How does a small protein grip a surface that is mostly hydrocarbon, with a few polar groups scattered through it? It has to cover the oily side chains closely while leaving the polar ones a partner or access to water. That is the problem posed by this site on an Xre family transcriptional regulator from Monoglobus pectinilyticus.

The target: MINKNNQQIIKTVLSEILLSKRKEYKLTQEAMAHKCHITCRSYVNLENAVSIPSTPTFINILIICDIDPGEFIKKLKNAGDYT

Our starting binder, a three-helix miniprotein of 87 residues: SSEWFKELKRNLKIAIRALEKIIEKLEEEEEEEGSESVRESLKKAKKMKSRVKDFRDELEGDEPDEEDEDEEELEKYWEKRLKELIN

Every structure and binding verdict here comes from computation, and none from experiment. At each step we make substitutions in the binder and compare the result with the reference, the best design so far.

We begin with S2N+R51T. Ser2 has no steady contact, while Arg51, on helix 2, forms a salt bridge with target Asp66. In which direction does the pair push binding?

Prediction: Upward, and this becomes the reference. Asn2 stays clear of the target, Thr51 grazes target Leu62 and Pro69, and binder Lys47 takes over the salt bridge. Plausibly a compact residue fits here while its neighbour supplies the charge.

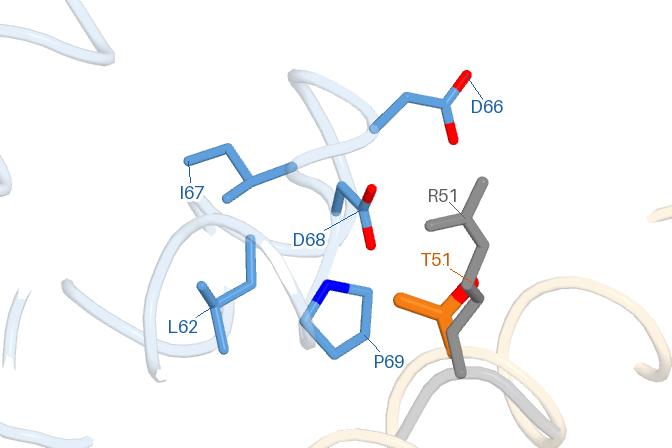
R51T near target Leu62, Asp66 and Pro69, with the old side chain gray, the new one orange and the target's residues blue. The close-ups each come from a single predicted structure, whose polar contacts are dashed; a bond that most other predictions lack is treated as absent in the text.

Leu8, on helix 1, rests against target Thr55, Phe58 and Ile59, and Arg81, on helix 3, hydrogen-bonds to target Asn60. Is L8I+R81A worth pursuing?

Prediction: No, it binds far worse. Ile8 misses target Ile59, Ala81 loses Asn60, and binder Asn11 drops its hydrogen bond to target Thr55. Isoleucine branches close to the backbone, which may cost it reach, though either substitution could be responsible.

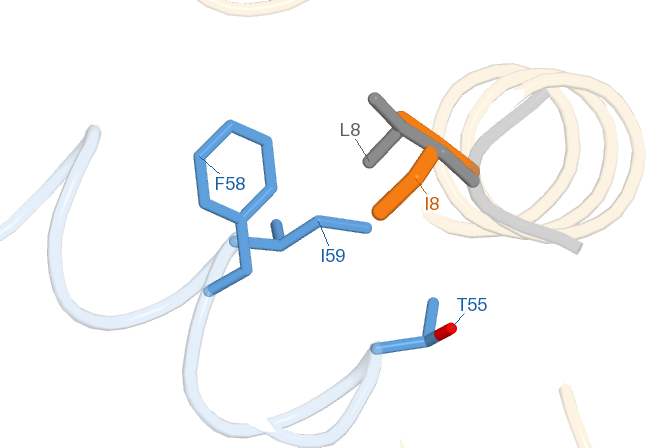
L8I beside target Thr55, Phe58 and Ile59.

Now take S1Q+L12V+L59Y. Ser1 is free of the target, Leu12 meets target Ile59, and Leu59, in a loop, meets target Ile73. True or false: this strengthens binding.

Prediction: False; binding gets much weaker. Gln1 stays free, and Val12 and Tyr59 keep the old partners, so the contacts leave the loss unexplained.

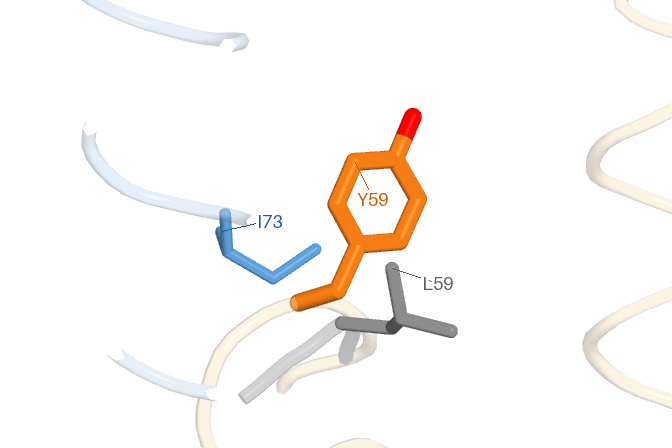
L59Y beside target Ile73.

Phe5 covers target Ile10 and Leu76, and Asn11 hydrogen-bonds to target Thr55. On helix 2, Phe55 spreads over target Leu62, Ile67, Asp68, Pro69 and Phe72. Tell me if F5L+N11D+F55M compromises binding.

Prediction: No, binding is about the same, and the reference stands. Leu5 only brushes target Ile10, but Asp11 keeps the hydrogen bond. Met55 trades target Ile67 and Asp68 for Phe58 and Ile73, suggesting that a flexible, oily chain can stand in for the ring.

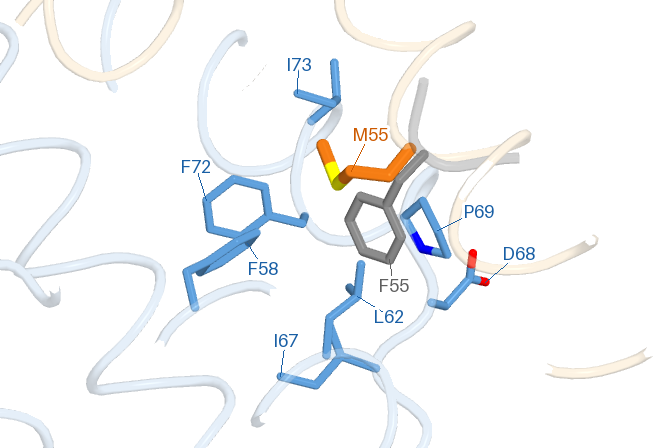
F55M among target Phe58, Leu62, Pro69, Phe72 and Ile73.

On helix 3, Tyr77 lies against target Pro56, and Leu82 just reaches target Ile63. With Y77K+L82D, would the binder hold on more firmly?

Prediction: No, far less firmly. No reliable bound arrangement emerges, so we cannot read new contacts. Charges placed against hydrocarbon probably pay for shedding water and get little back.

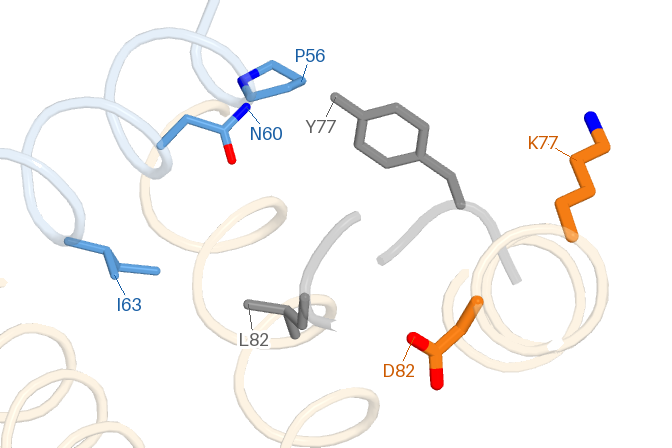
Y77K+L82D laid onto the reference's pose, near target Pro56, Asn60 and Ile63.

Besides its hydrogen bond, Asn11 touches target Pro56 and Ile59. Asp54 and Glu58 both touch target Pro69, and Glu58 also reaches target Ile73. How would N11V+D54T+E58R change the interaction?

Prediction: It would weaken it greatly, leaving no dependable model of the complex. Valine's side chain cannot hydrogen-bond to target Thr55, which is one possible cause among the three substitutions.

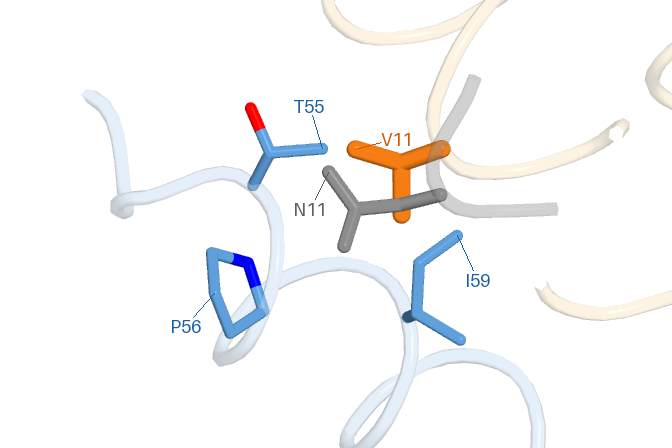
N11V with target Thr55, Pro56 and Ile59.

Leu8 and Leu12 meet target Ile59 from successive turns of helix 1. Which way does L8V+L12G move binding?

Prediction: Downward. Val8 keeps target Thr55 and Phe58 but, like isoleucine, misses Ile59, which Gly12 scarcely touches. The likely cost is an uncovered hydrophobic side chain, and glycine may also loosen the helix.

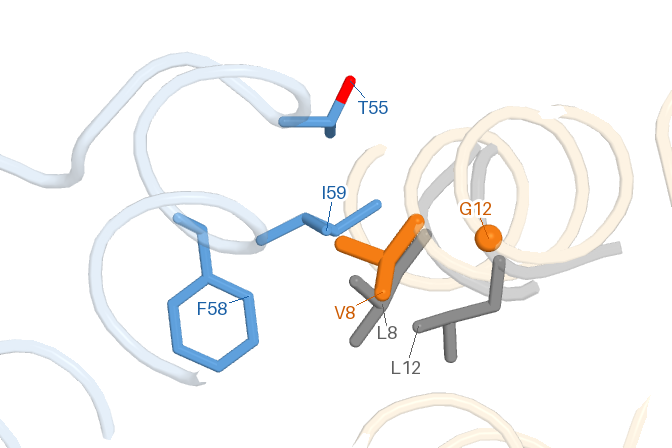
L8V+L12G facing target Thr55, Phe58 and Ile59.

Ser1 has no partner, Met48 on helix 2 contacts target Ile63, and Phe55 occupies the patch around target Pro69. Does S1L+M48L+F55W deserve a follow-up?

Prediction: No, it binds much worse. Yet Leu1 finds target Ile2 and Ile10, Leu48 keeps Ile63, and Trp55 hydrogen-bonds to the backbone of target Ile67. Meanwhile Lys47 loses its salt bridge and Asp54 loses target Pro69, so the larger ring may be displacing its neighbours.

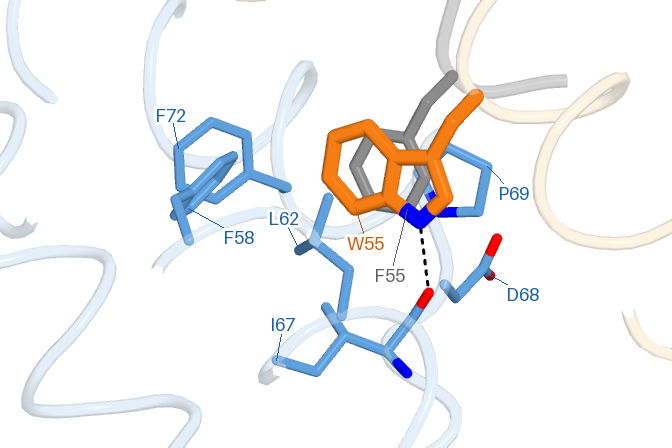
F55W among target Leu62, Ile67, Pro69 and Phe72.

Consider E7N+F55I+L85I. Glu7 leans on target Thr55, Phe55 reaches across to target Phe72, and Leu85 on helix 3 meets target Ile64. True or false: these tighten binding.

Prediction: False; binding falls sharply. Asn7 and Ile85 keep their partners, but Ile55 retains only target Leu62 and Pro69, and Arg81 loses its hydrogen bond. Isoleucine's shape may fit poorly at 55, although this step does not isolate it.

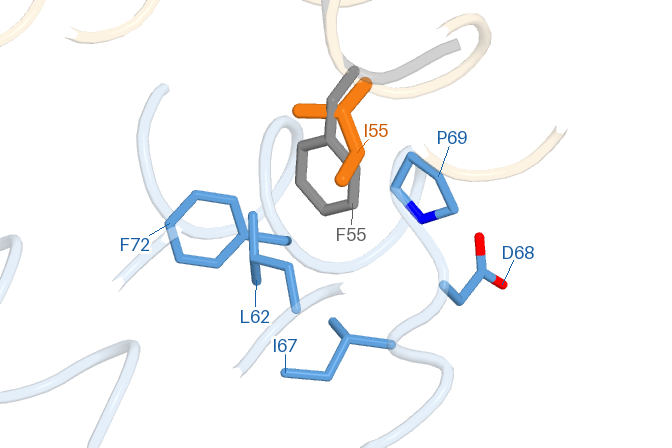
F55I with target Leu62, Pro69 and Phe72.

Glu58 lies along target Pro69 and Ile73, and Arg81 bonds to target Asn60. Does E58L+R81A compromise binding?

Prediction: No, binding is roughly intact, and we keep the reference. Leu58 touches the same residues, while Ala81 touches none. Unless Leu58 is compensating, the arginine is dispensable, which points to L8I as the trouble in our second step.

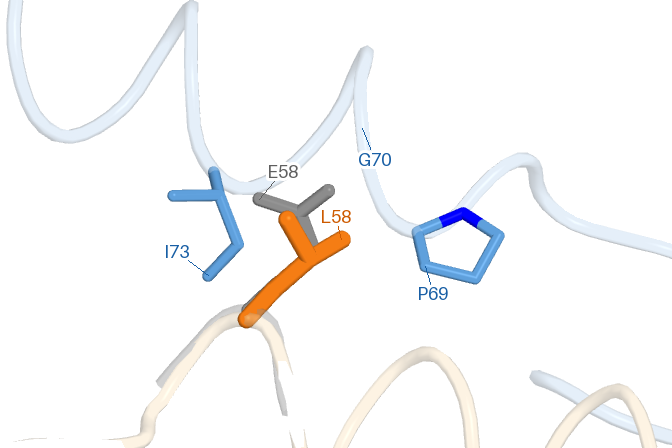
E58L beside target Pro69, Gly70 and Ile73.

Return to two rings: Phe5 on target Ile10 and Leu76, and Phe55 on the Leu62 and Pro69 patch. Would F5M+F55Y give a firmer hold?

Prediction: No, a weaker one. Met5 leaves target Ile10 and only skims Leu76. Tyr55 finds the same partners as methionine did, but brings a hydroxyl into oily surroundings. Either the lost packing or that hydroxyl could matter.

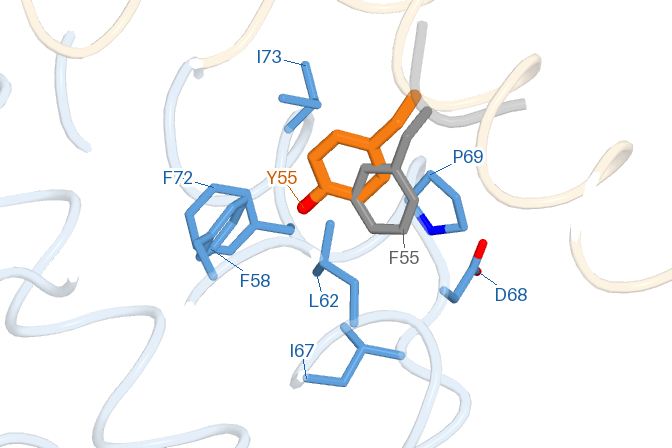
F55Y among target Phe58, Leu62, Pro69, Phe72 and Ile73.

Leu12 covers target Ile59, and Phe55 covers target Leu62 and Phe72. What would L12V+F55K do to the interaction?

Prediction: It would weaken it severely, and no bound position can be trusted. Burying lysine's charge in a hydrophobic patch is the likely problem, though valine at 12 also featured in an earlier large loss.

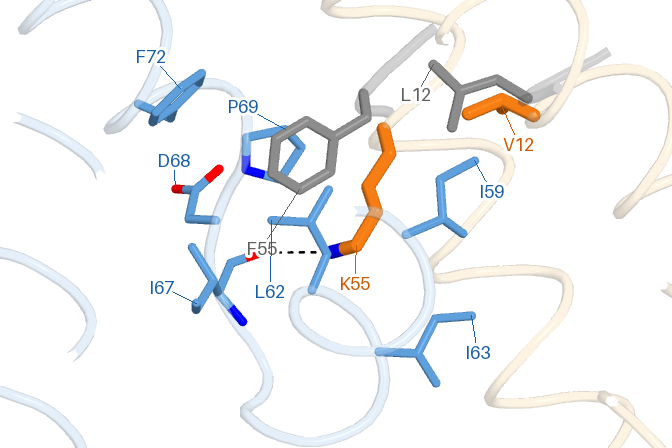
L12V+F55K with target Ile59, Leu62, Pro69 and Phe72.

Ser1 still touches nothing steadily, and Leu8 spans target Thr55, Phe58 and Ile59. Where does S1N+L8M push binding?

Prediction: Nowhere much, so the reference remains. Asn1 stays free, while Met8 keeps all of leucine's partners. Position 8 seems to need enough reach for target Ile59, which methionine has and isoleucine and valine lack.

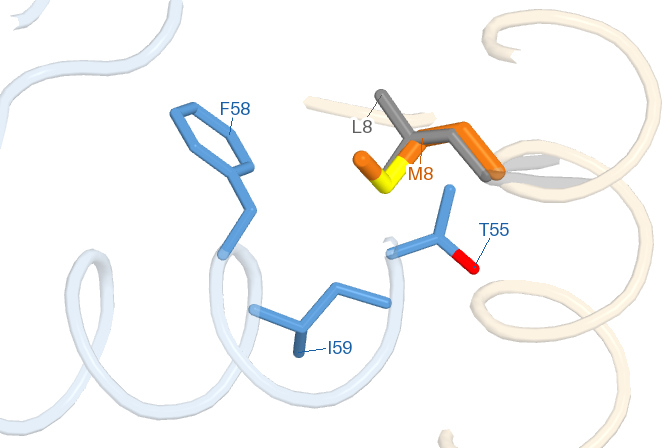
L8M against target Thr55, Phe58 and Ile59.

Near the binder's two ends, Phe5 contacts target Ile10 and Leu76, and Leu85 contacts target Ile64. Is F5A+L85F worth taking further?

Prediction: No, it binds far worse. Ala5 gives up both partners and touches target Ile2 instead. Phe85 keeps target Ile64, but Arg81 loses its hydrogen bond. Stripping position 5 of its bulk probably hurts, though the new ring may share the blame.

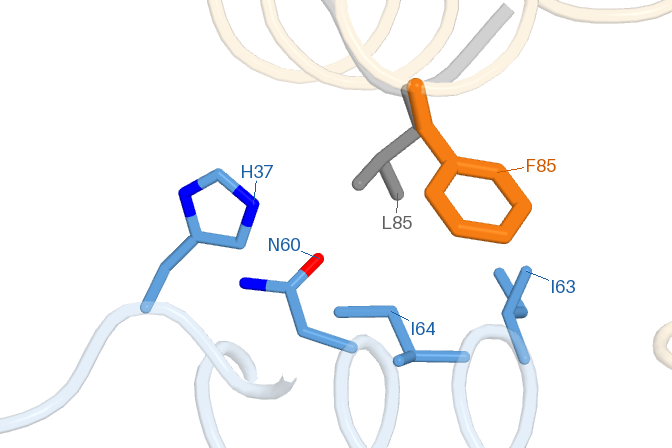
L85F near target His37, Asn60, Ile63 and Ile64.

Next comes E7D+E58K+E84R. Glu7 rests on target Thr55, Glu58 on target Pro69 and Ile73, and Glu84 has no lasting contact. True or false: binding strengthens.

Prediction: True, binding improves, and we have a new reference. The shorter Asp7 hydrogen-bonds to target Thr55, Lys58 lies on target Pro69 and Gly70, and Arg84 stays clear. The added bond may help, as may a more positive binder facing the target's aspartates, but we cannot separate these effects.

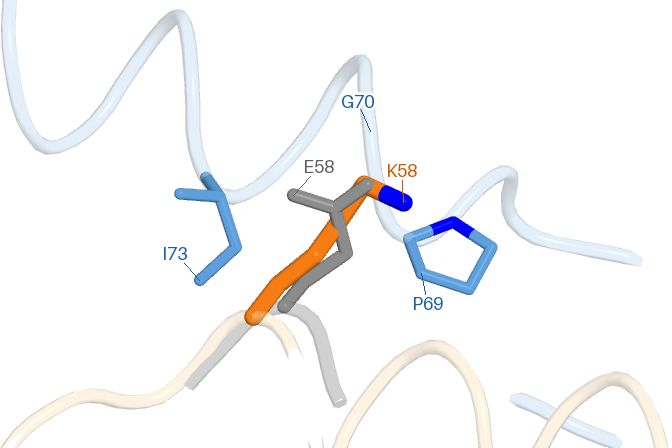
E58K beside target Pro69, Gly70 and Ile73.

In this reference, Phe55 touches target Phe58, Leu62, Pro69, Phe72 and Ile73, while Leu82 only grazes target Ile63. Tell me whether F55L+L82F harms binding.

Prediction: It doesn't; it strengthens it, and the pair is carried forward. Leu55 keeps just target Pro69 and Ile73, while Phe82 settles onto target Ile63. Better coverage there may outweigh the contacts lost at 55, although neither substitution is tried alone.

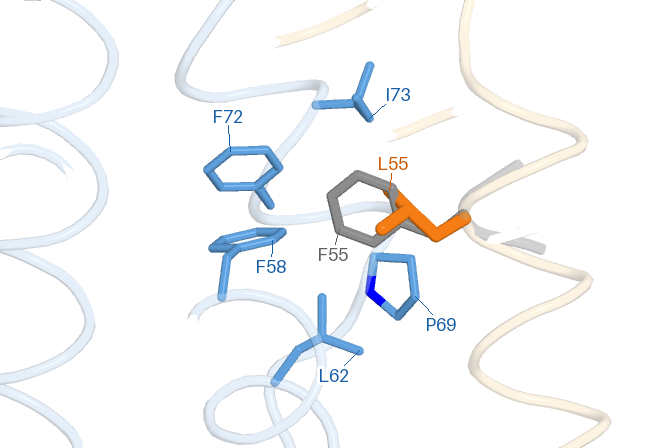
F55L with target Phe58, Leu62, Pro69, Phe72 and Ile73.

Asn11 bonds to target Thr55, Asp57 on helix 2 has no partner, and Leu85 meets target Ile64. Would N11D+D57K+L85I make the binder hold more firmly?

Prediction: No, less firmly. Asp11 keeps its bond, Lys57 stays free and Ile85 adds target Ile63, but Asp7 loses its bond to target Thr55. Aspartates a helical turn apart may repel each other.

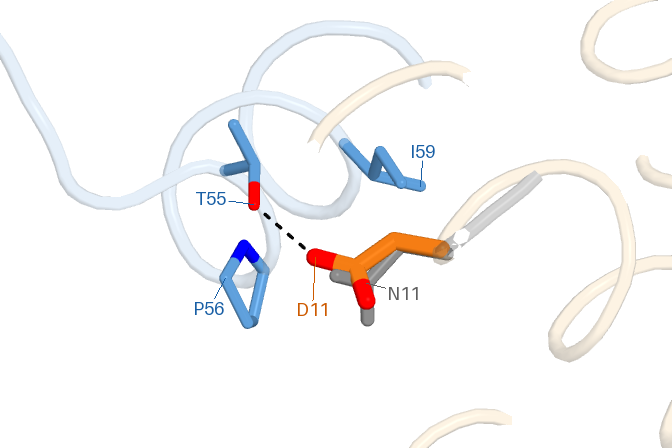
N11D beside target Thr55, Pro56 and Ile59.

Asn11 again pairs with target Thr55, Asp54 sits near the like-charged target Asp68, and Trp78 on helix 3 covers target Pro56, Ile59 and Asn60. How would N11D+D54K+W78F alter the interaction?

Prediction: It likely wouldn't change it much, so the reference holds. Lys54 forms a salt bridge with target Asp68, but Phe78 loses target Asn60, and Asp11 keeps its bond while Asp7 again loses its own. Gains and losses may cancel.

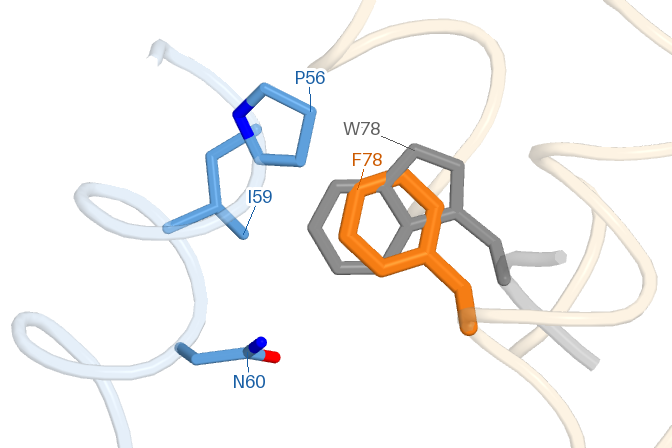
W78F with target Pro56, Ile59 and Asn60.

The best design therefore combines S2N+R51T, E7D+E58K+E84R and F55L+L82F, and is predicted to bind far better than the start.

Its sequence: SNEWFKDLKRNLKIAIRALEKIIEKLEEEEEEEGSESVRESLKKAKKMKSTVKDLRDKLEGDEPDEEDEDEEELEKYWEKRFKRLIN

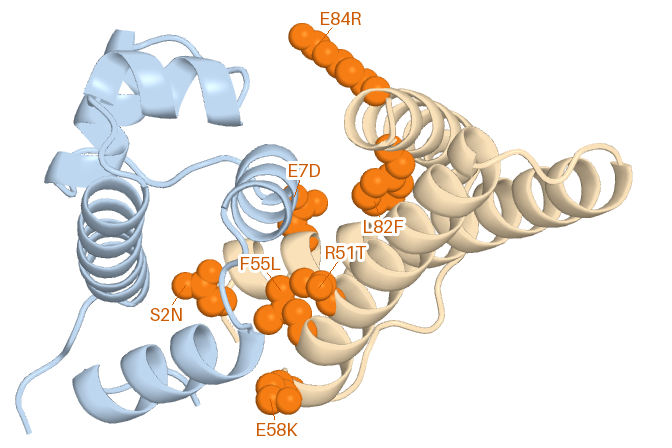
The final complex, with the target pale blue, the binder pale orange and side chains that differ from the start as orange spheres.

So what does this target want? The predictions favor broad hydrophobic coverage. On helix 1, that means Trp4 and a bulky residue at 5 over target Ile10, with leucine or methionine at 8 and leucine at 12 reaching target Ile59. Met48, Val52 and Phe82 gather around target Ile63, Tyr77 and Trp78 cover target Pro56, and Leu59 and Leu85 meet target Ile73 and Ile64. Position 55, by target Pro69, appears to suit leucine, phenylalanine or methionine.

Among the polar residues, the predictions favor Asp7 and Asn11 bonding to target Thr55, and Lys47 pairing with target Asp66, alongside a small Thr51 and Lys58. They count against charges at 55, 77 or 82, isoleucine or valine at 8, shrinking 5 or 12, and tryptophan, tyrosine or isoleucine at 55. Since the substitutions always came in groups, each of these preferences is an inference.